The target was a DUF3277 domain-containing protein from Pseudomonadota.

Target sequence: MELTHVIVPKTSIGGVTIGENISKVQARLSGRYKTENGAHSLTIENGLITAYHDADGIISALSCNADFKGNFENRLWPGMTVADVLKHSRQQVAWSGFVQIDQISGVGLSLPEECDDFDALTDHLDLDFVFNELWVYVF

Starting nanobody (numbered sequentially, not by an antibody scheme): QLQLVESGGGLVQAGGSMRLSCAASGFTLGPYVGWHRQAPGKQRELVAKILFGKIYYDDSVKGRFTISRDNTKNTVYLQMNSLKVEDTAVYYCAAKQVIDDEPYTYWGQGTQVTVSS

Computed backbone of the complex, before any changes:
Amino acid sequence: MELTHVIVPKTSIGGVTIGENISKVQARLSGRYKTENGAHSLTIENGLITAYHDADGIISALSCNADFKGNFENRLWPGMTVADVLKHSRQQVAWSGFVQIDQISGVGLSLPEECDDFDALTDHLDLDFVFNELWVYVF
Amino acid sequence: QLQLVESGGGLVQAGGSMRLSCAASGFTLGPYVGWHRQAPGKQRELVAKILFGKIYYDDSVKGRFTISRDNTKNTVYLQMNSLKVEDTAVYYCAAKQVIDDEPYTYWGQGTQVTVSS
């Protein structure tokens, strides 16, 4: 299988899909892409895409790093700054450790590890702060 | 009726171990679970969390504490080893949920951990 540049909220990053079994995903990627198993994750191309899975290997969330070339509707991409987020959205809320924009469910930017909440995105983050991860998830 | 209930706290000698448990009732734990602590006169701080299997530890507890969860028991745990007097605090578990597209954070009532020299 070949990775794409597509981000689909609640569903997929690069063709890797929530609900799939990581063993089948890894088998389809083998020989073409580097993969590494963690206790709860399958890391693809050194974190270009990471699949997070349960004990049965079922993918429940995905992330991508700033090397990933895709975006969601030209509004969300890994590597955005706070300034970029403010320019491309009207509302920003904390959503279970993510920045959600404009009520768009199932896709968001990872907040820093110690930053779980905010009233305004700039309460604790400078305009040049870089969000290094974009996540796709289902709750 | 929705609640998180911590247990397992108490008094322990420095160098000792303790395991905290946090059981959710009235709701099923979602992808985010965490442990926080608040020492006297200090702000509540994140100790450890699990987000979709990705685990974070505060630098002060890394290598000594282990967070885990058991979804069949709807419970999250914190195993604390090599305890120090500085670990003395009220420990709270937290669960972040999304209900009807709205984010919620549930907090437990807290359990006291006291580490004596």
């Amino acid at each position: 299988m070949e990775l794409t540049h597509v981000i689909v909220p609640k569903t997929s990053i690069g063709g890797v899909t929530i609900g799939e079994n990581i063993s089948k995903v890894q088998a389809r990627l083998s020989g073409r892409y580097k993969t590494e198993n963690g206790a709860h994750s399958l890391t693809i191309e050194n974190g270009l895409i990471t699949a997070y899975h349960d004990a049965d290997g079922i993918i429940s969330a995905l992330s991508c790093n700033a090397d990933f070339k895709g975006n969601f509707e030209n509004r969300l991409w890994p590597g955005m700054t706070v300034a970029d987020v403010l320019k491309h959205s009207r509302q920003q809320v904390a959503w279970s450790g993510f920045v959600q924009i404009d009520q768009i469910s199932g896709v968001g930017l990872s907040l820093p590890e110690e930053c779980d909440d905010f009233d305004a995105l700039t309460d604790h983050l400078d305009l040049d702060f870089v969000f290094n991860e974009l996540w796709v998830y289902v709750f | 009726q929705l609640q998180l209930v911590e247990s397992g706290g108490g008094l322990v000698q420095a160098g000792g171990s303790m395991r905290l448990s946090c059981a959710a009732s009235g709701f099923t734990l979602g992808p985010y679970v965490g442990w926080h602590r608040q020492a006297p006169g200090k702000q509540r701080e994140l100790v450890a969390k699990i987000l979709f299997g990705k685990i974070y530890y505060d630098d002060s507890v890394k290598g000594r504490f282990t967070i885990s969860r058991d979804n069949t028991k709807n419970t999250v745990y914190l195993q604390m080893n090599s305890l120090k007097v500085e670990d003395t605090a009220v420990y709270y578990c937290a669960a972040k949920q999304v209900i009807d597209d709205e984010p919620y954070t549930y907090w437990g009532q807290g359990t006291q951990v006291t580490v004596s020299s």

All structures and effects on binding described here were computed from modelled interfaces, and none was measured.

The first mutant combined Y32F in CDR1 with G53A in CDR2. The binder's Tyr32 had grazed target Ser96 and Asp116, while Gly53 had just reached target His40. The pair was predicted to destabilize the complex, so the starting design remained the current lead. No reliable binding pose emerged, and the cost could have come from losing the tyrosine hydroxyl, restricting the flexible glycine backbone, or both.

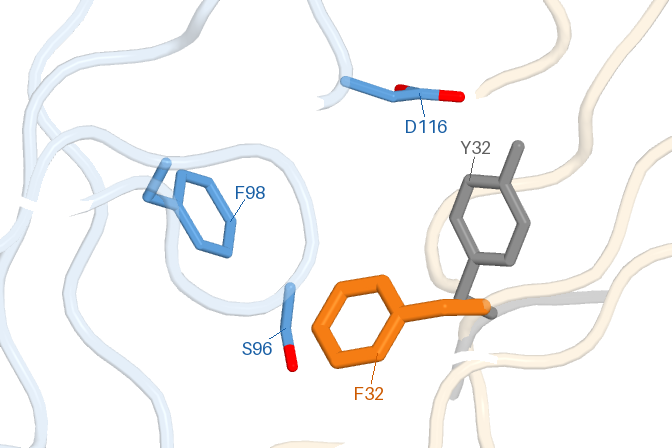
Y32F is shown with target Ser96, Phe98 and Asp116, with the old side chain in gray, the new one in orange and target residues in blue. Dashes in these pictures mark polar contacts in a single prediction; the text counts only contacts that most of the models share.

Q97T changed a CDR3 glutamine that had no consistent contact with the target. This mutation was predicted to stabilize the complex and was carried forward. Thr97 only brushed target Phe139, and the binder's Phe52 lost its packing against target Phe98, so the contacts did not explain the gain.

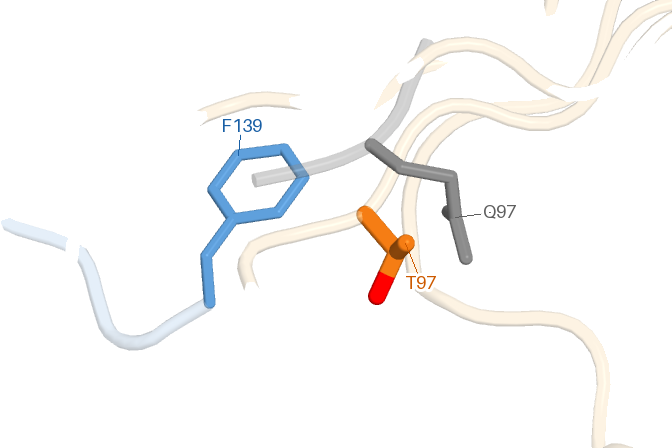
Q97T is shown beside target Phe139.

G53Y put a large aromatic side chain on the glycine next to target His40. The complex was predicted to be less stable, and Gly53 stayed. Tyr53 lay against target His40, Tyr52 and His53 and hydrogen-bonded to the His53 backbone, but the neighboring binder residue Phe52 lost contact with target Ser60. Making room for the ring may have shifted CDR2 at a cost that the added contacts could not repay.

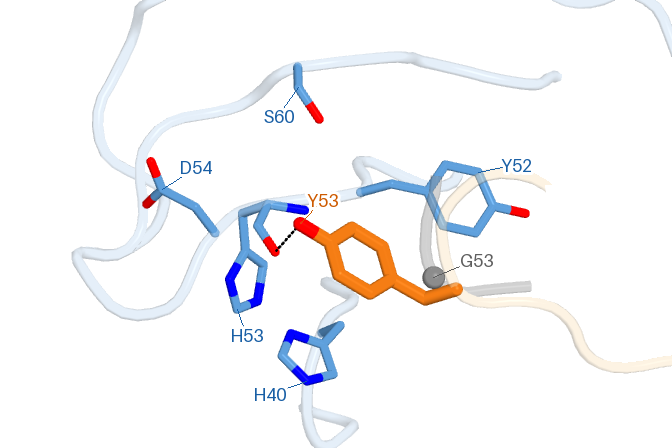
G53Y is shown among target His40, Tyr52, His53, Asp54 and Ser60.

F52M and K54L were made together in CDR2. Phe52 had nestled among target Ser60, Ala61, Trp135, Tyr137 and Phe139, while Lys54 had lain along target Tyr52 and Trp135 and formed a salt bridge with Glu133. Strong destabilization was predicted, and the mutant was dropped. It could not be placed on the target with confidence. A flexible methionine may have filled the aromatic patch poorly, and leucine could not form a salt bridge, but the two effects were not separated.

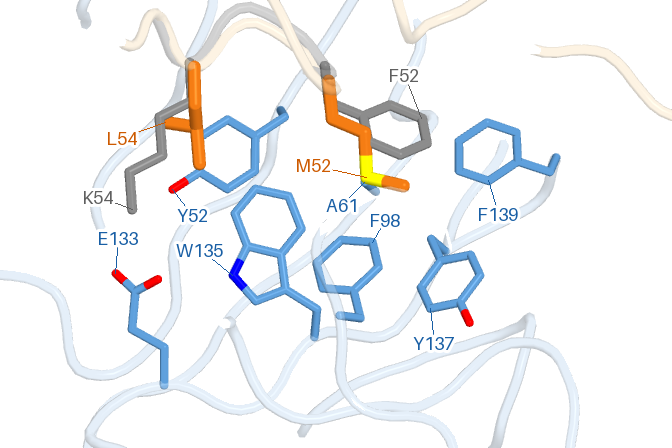
F52M and K54L, overlaid on the earlier design's pose, are shown with target residues including Tyr52, Glu133, Trp135, Tyr137 and Phe139.

V98E introduced a charge in CDR3, where valine had rested against target Trp95 and Phe139. It was predicted to stabilize the complex and joined Q97T in the current lead. Glu98 kept both contacts and added a hydrogen bond to target Ser105, probably because its methylene groups could cover the rings while its carboxylate reached a polar partner. Elsewhere, binder Tyr32 gained packing against target Asp116, binder Lys49 bonded to the backbone of target Cys115, and binder Phe52 regained target Phe98, although Lys54 lost its salt bridge.

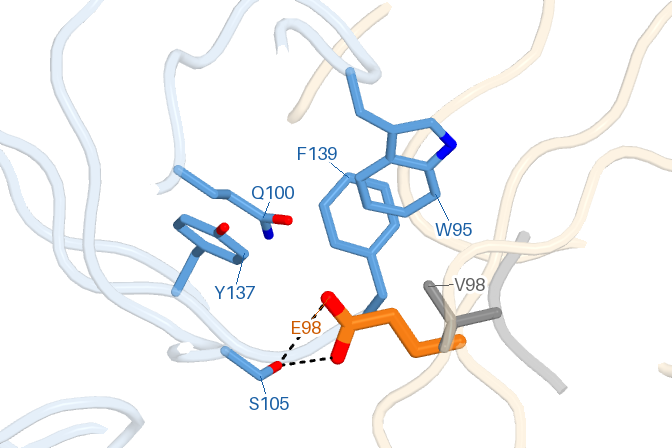
V98E is shown with target Trp95, Gln100, Ser105, Tyr137 and Phe139.

The next mutant paired Y56F with E98L. Tyr56 in CDR2 had contacted target Glu113 and Glu114, and Glu98 had engaged target Trp95, Phe139 and Ser105. Together the mutations were predicted to destabilize the complex greatly, and neither was kept. Of those partners, Phe56 retained only Glu113 and Leu98 only Trp95. Binder Lys49 lost its bonds to the backbone of target Glu113 and Cys115, though the Lys54 salt bridge returned. The removed polar groups may have helped position the loops, but neither mutation could be blamed alone.

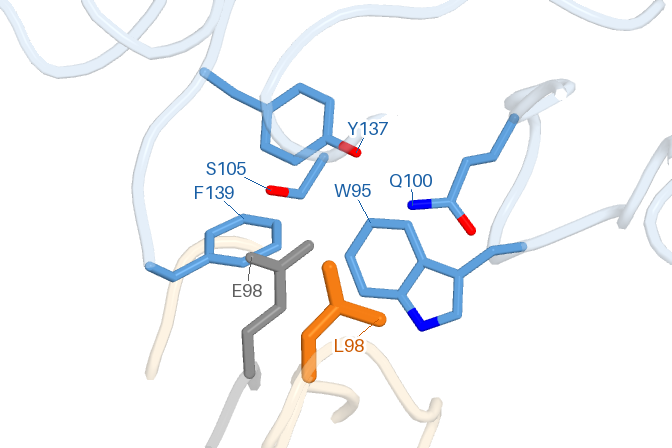
E98L is shown with target Trp95, Gln100, Ser105, Tyr137 and Phe139.

Y104D replaced a CDR3 tyrosine that had only skimmed target Trp95. The prediction was a large loss of complex stability, leaving the current lead unchanged. Asp104 found no lasting partner, and binder Tyr32, Lys49 and Phe52 lost contacts with target Asp116, Cys115 and Ser60, respectively. Such scattered losses suggested that a short, charged side chain here disturbed how the binder sat.

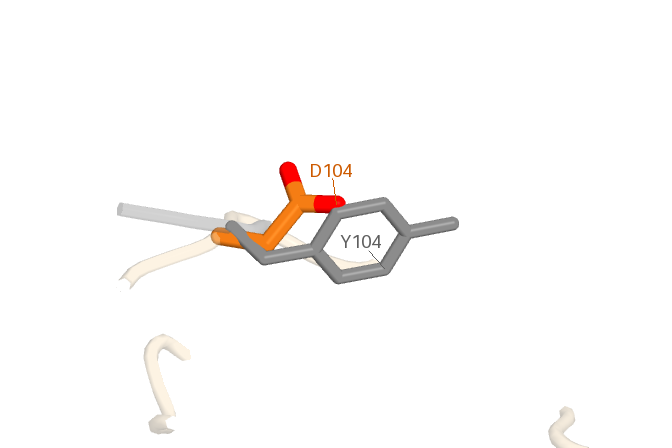
Y104D is shown with the old binder overlaid on the new pose and no target residue near enough to draw.

P31A and G53D altered a CDR1 proline that had leaned on target Phe139 and the glycine beside target His40. This combination was predicted to destabilize the complex and was set aside. Ala31 no longer held contact with the target, while Asp53 met target His40 and Tyr52. As with G53Y, binder Phe52 came away from target Ser60, hinting again that a side chain at position 53 displaced its neighbor, though losing the proline could also have mattered.

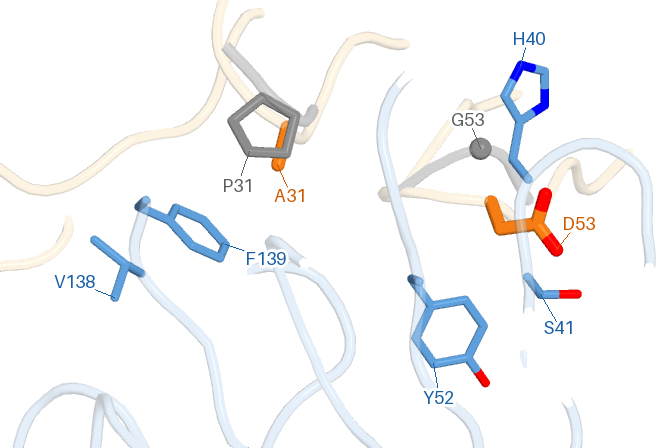
G53D and P31A are shown with target His40, Ser41, Tyr52, Val138 and Phe139.

T97E placed an acid where threonine had lightly touched target Trp95 and Phe139. Predicted stability was essentially unchanged, and Thr97 was retained. Glu97 still grazed Trp95, while binder Lys49 lost its bond to target Cys115. The position seemed peripheral enough to tolerate a charge.

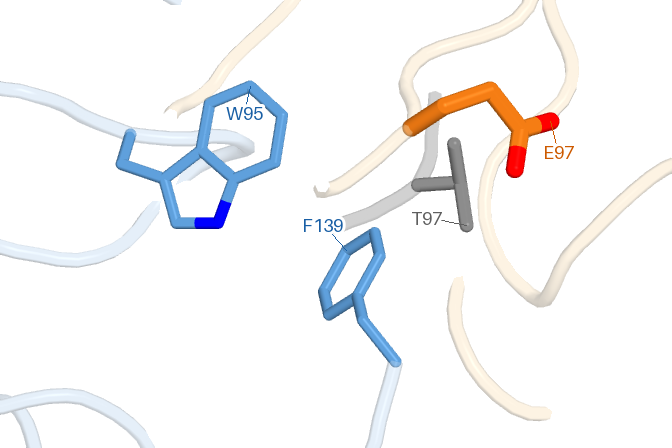
T97E is shown beside target Trp95 and Phe139.

T105F enlarged a CDR3 threonine that had made marginal contact with target Trp95. It was predicted to destabilize the complex severely and was discarded. Phe105 did not settle against the target. Binder Glu98 lost its hydrogen bond to target Ser105, binder Lys96 its salt bridge to target Asp117, and binder Lys49 its bond to target Cys115, although Lys54 recovered its salt bridge. The bulky ring probably shifted CDR3 enough to upset these polar pairings.

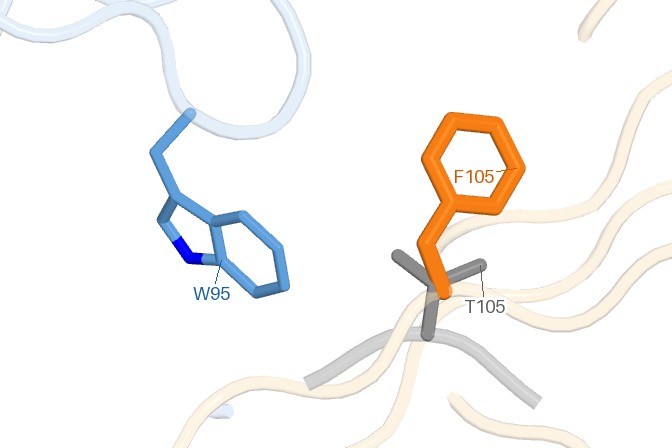
T105F is shown beside target Trp95.

P31Y exchanged the proline resting on target Phe139 for a tyrosine. A much less stable complex was predicted, so Pro31 stayed. Tyr31 kept the Phe139 contact and added a hydrogen bond to target Ser96, but binder Lys49, Phe52 and Lys96 lost their respective links to target Cys115, Phe98 and Asp117. A compact, rigid proline may have let the rest of the interface fit more closely.

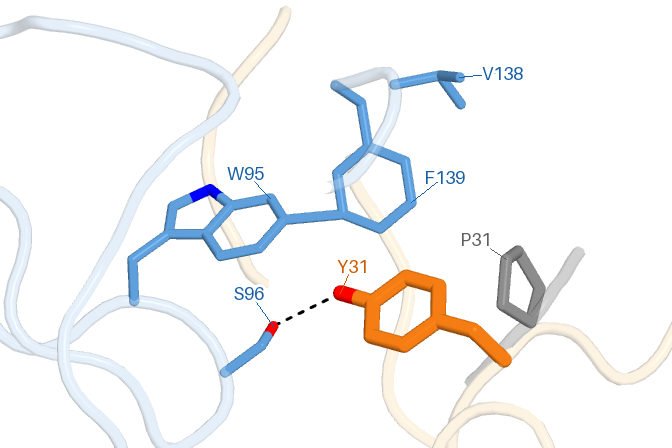
P31Y is shown with target Trp95, Ser96, Val138 and Phe139.

P31A was then combined with F52I. Pro31 had contacted target Phe139, and Phe52 had occupied the patch formed by target Ser60, Ala61, Phe98, Trp135, Tyr137 and Phe139. The mutant was predicted to destabilize the complex sharply and was not adopted. With no dependable pose, its contacts could not be read. Both mutants that removed Phe52 had fared very poorly, consistent with a need for a broad, flat ring there, but each carried a second mutation.

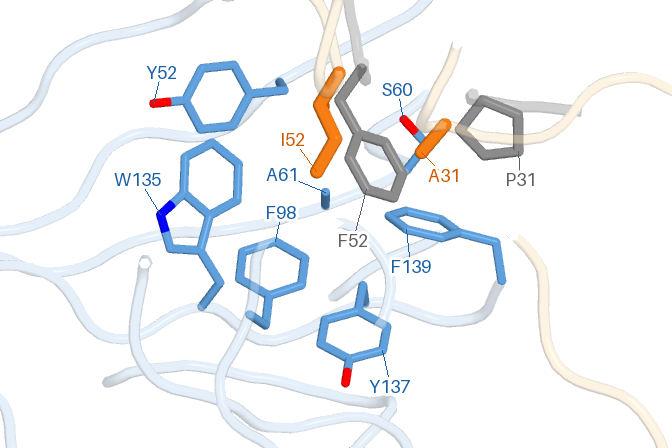
F52I and P31A are shown with target residues including Phe98, Trp135, Tyr137 and Phe139.

Y56P and Y104V replaced two binder tyrosines, the first lying against target Glu113 and Glu114 and the second at the edge of target Trp95. The pair was predicted to stabilize the complex, and both entered the current lead alongside Q97T and V98E. Pro56 contacted only Glu113, Val104 still just reached Trp95, and binder Lys49 lost its bond to the Glu113 backbone. However, binder Tyr32 now met target Phe139, and binder Thr105 hydrogen-bonded to Trp95. The benefit therefore seemed indirect, and this mutant alone could not assign it to either mutation.

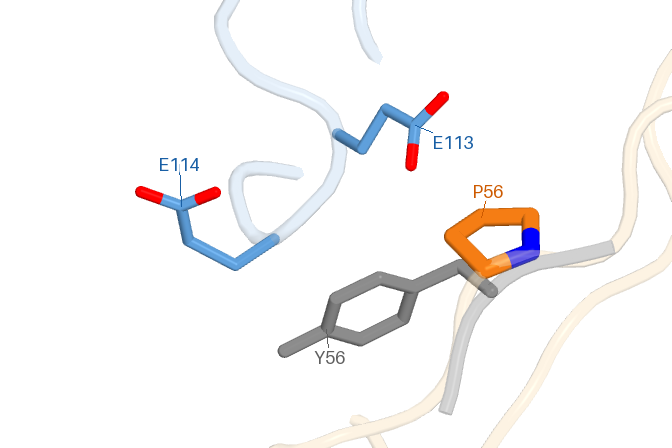
Y56P is shown beside target Glu113 and Glu114.

L51R and P103R brought arginines into CDR2 and CDR3, where Leu51 had packed against target Phe98 and Phe139 and Pro103 against target Trp95. The complex was predicted to be about as stable as before, and the current lead stood. Arg51 contacted target Gly97 and Phe98 and hydrogen-bonded to Ser110 and the backbone of Ser96 and Gly97. Arg103 lay against target Val93 and Trp95 and bonded to Gln100. The cost of desolvating and ordering long, charged side chains may have cancelled these gains.

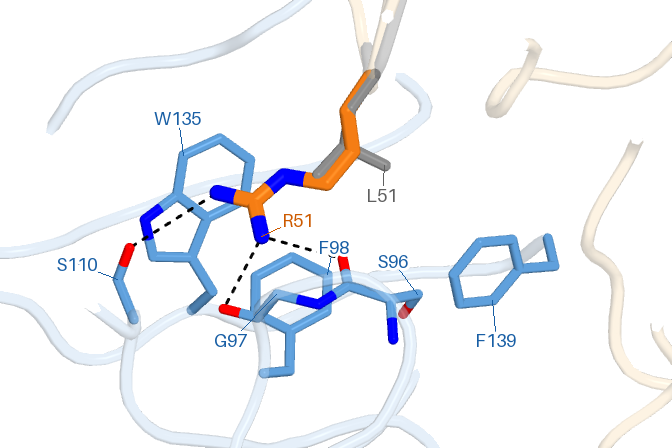
L51R is shown with target Ser96, Gly97, Phe98, Ser110, Trp135 and Phe139.

V104Y restored the original tyrosine in place of a valine that had brushed target Trp95. The reversal was predicted to destabilize the complex, so Val104 remained. Tyr104 touched Trp95 just as lightly, but the contacts from binder Tyr32 to target Phe139 and from binder Thr105 to Trp95 disappeared. This isolated a contribution from valine, at least with Pro56 present. Given the earlier aspartate result, a small nonpolar residue seemed to position its neighbors best.

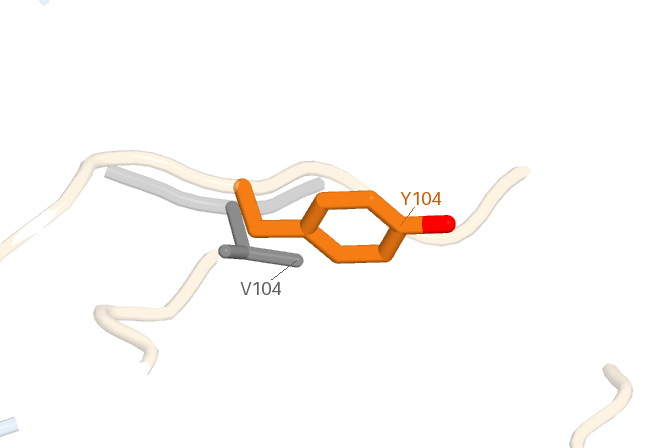
V104Y is shown with no target residue close enough to draw.

D101T and E102R removed two acids from CDR3. Asp101 had formed a salt bridge with target Lys10 and contacted Ser105, whereas Glu102 had scarcely reached target Gln103. Destabilization was predicted, and both acids were kept. Thr101 preserved the Ser105 contact without the salt bridge, Arg102 had no stable partner, and binder Tyr32 left target Phe139. Losing the charge pair was a plausible cause, although the arginine may have contributed.

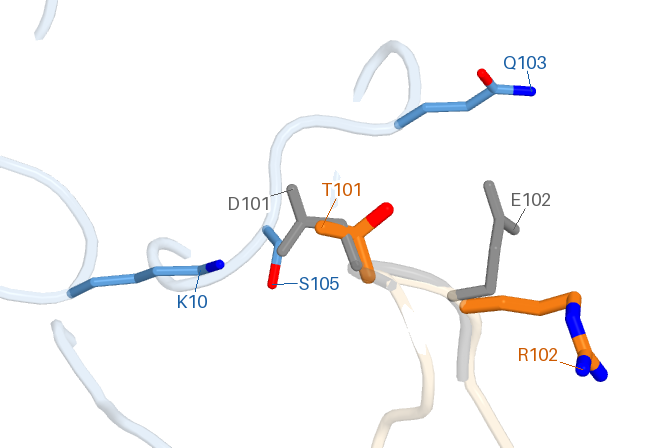
D101T and E102R are shown with target Lys10, Gln103 and Ser105.

T97M lengthened the binder side chain at the fringe of target Trp95 and Phe139. It was predicted neither to stabilize nor to destabilize the complex appreciably, and was not carried forward. Met97 made the same faint contacts, while binder Glu98 lost a hydrogen bond to target Gln100. Position 97 again appeared tolerant, which left the earlier advantage over glutamine unexplained.

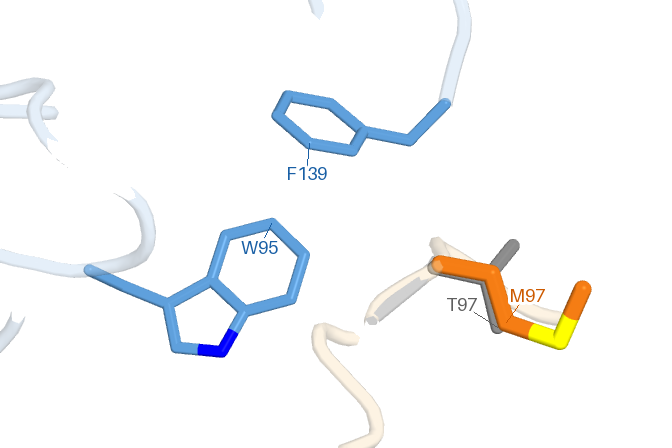
T97M is shown beside target Trp95 and Phe139.

K96V replaced a CDR3 lysine that had run along target Trp95 and Ser96 and formed salt bridges with Asp116 and Asp117. This was predicted to destabilize the complex greatly, and Lys96 stayed. Val96 packed against target Trp95 and Phe139, and binder Tyr32 and Phe52 also reached Trp95. However, the lysine's salt bridges vanished, and Tyr32 lost its hold on Asp116 and Phe139. New nonpolar packing and a restored Lys54 salt bridge apparently could not replace a positive charge beside the target's acidic loop.

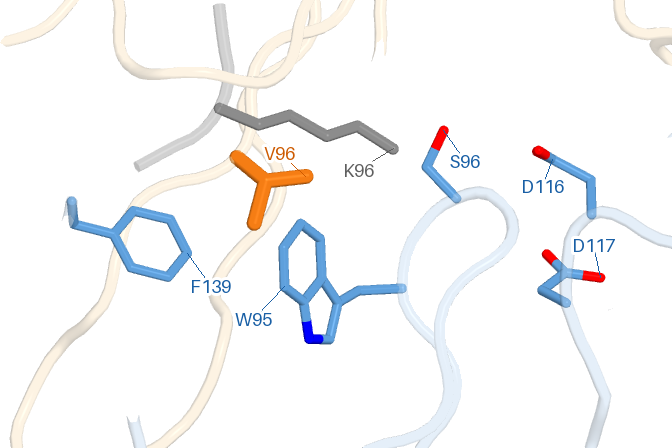
K96V is shown with target Trp95, Ser96, Asp116, Asp117 and Phe139.

The best design overall carried Y56P, Q97T, V98E and Y104V. Its interface was modelled with confidence, and it was predicted to form a far more stable complex than the starting nanobody.

Final sequence: QLQLVESGGGLVQAGGSMRLSCAASGFTLGPYVGWHRQAPGKQRELVAKILFGKIPYDDSVKGRFTISRDNTKNTVYLQMNSLKVEDTAVYYCAAKTEIDDEPVTYWGQGTQVTVSS

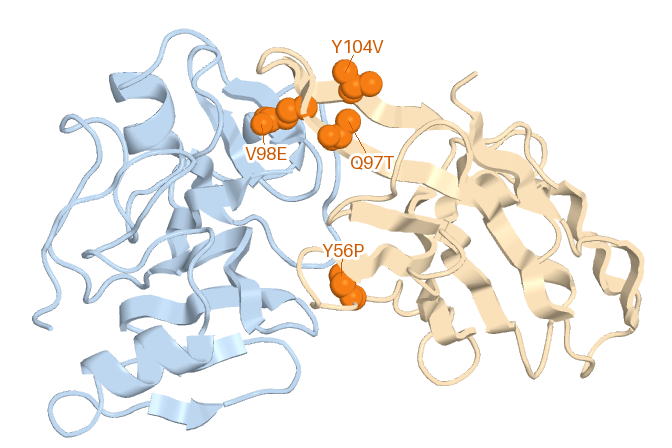
The whole final complex is shown with the target in pale blue, the binder in pale orange and the side chains that differ from the start as orange spheres.

The predictions favored a binder that covered the target's aromatic surface while pairing with the charges around it. Binder Phe52 supplied a ring against target Phe98, Trp135, Tyr137 and Phe139, with binder Pro31, Tyr32 and Leu51 also gathered around Phe139 and binder Lys54 along target Tyr52 and Trp135. The acidic loop containing target Asp116 and Asp117 favored a lysine at binder position 96, accompanied by polar contacts from binder Lys49, Tyr32 and framework His36. At binder position 98, glutamate combined packing against target Trp95 and Phe139 with hydrogen bonds to Gln100 and Ser105, while an acid at position 101 matched target Lys10.

At the binder's supporting positions, the predictions favored small residues: glycine at 53, valine at 104 and threonine at 105. Proline was accommodated at 56, and threonine, glutamate and methionine served about equally at 97. The predictions disfavored aromatic bulk at 31, 53 and 105, aspartate at 104, and loss of Lys96, as well as the double mutants that removed Phe52, Glu98 or Asp101. New local contacts often brought no predicted benefit when established contacts elsewhere were lost.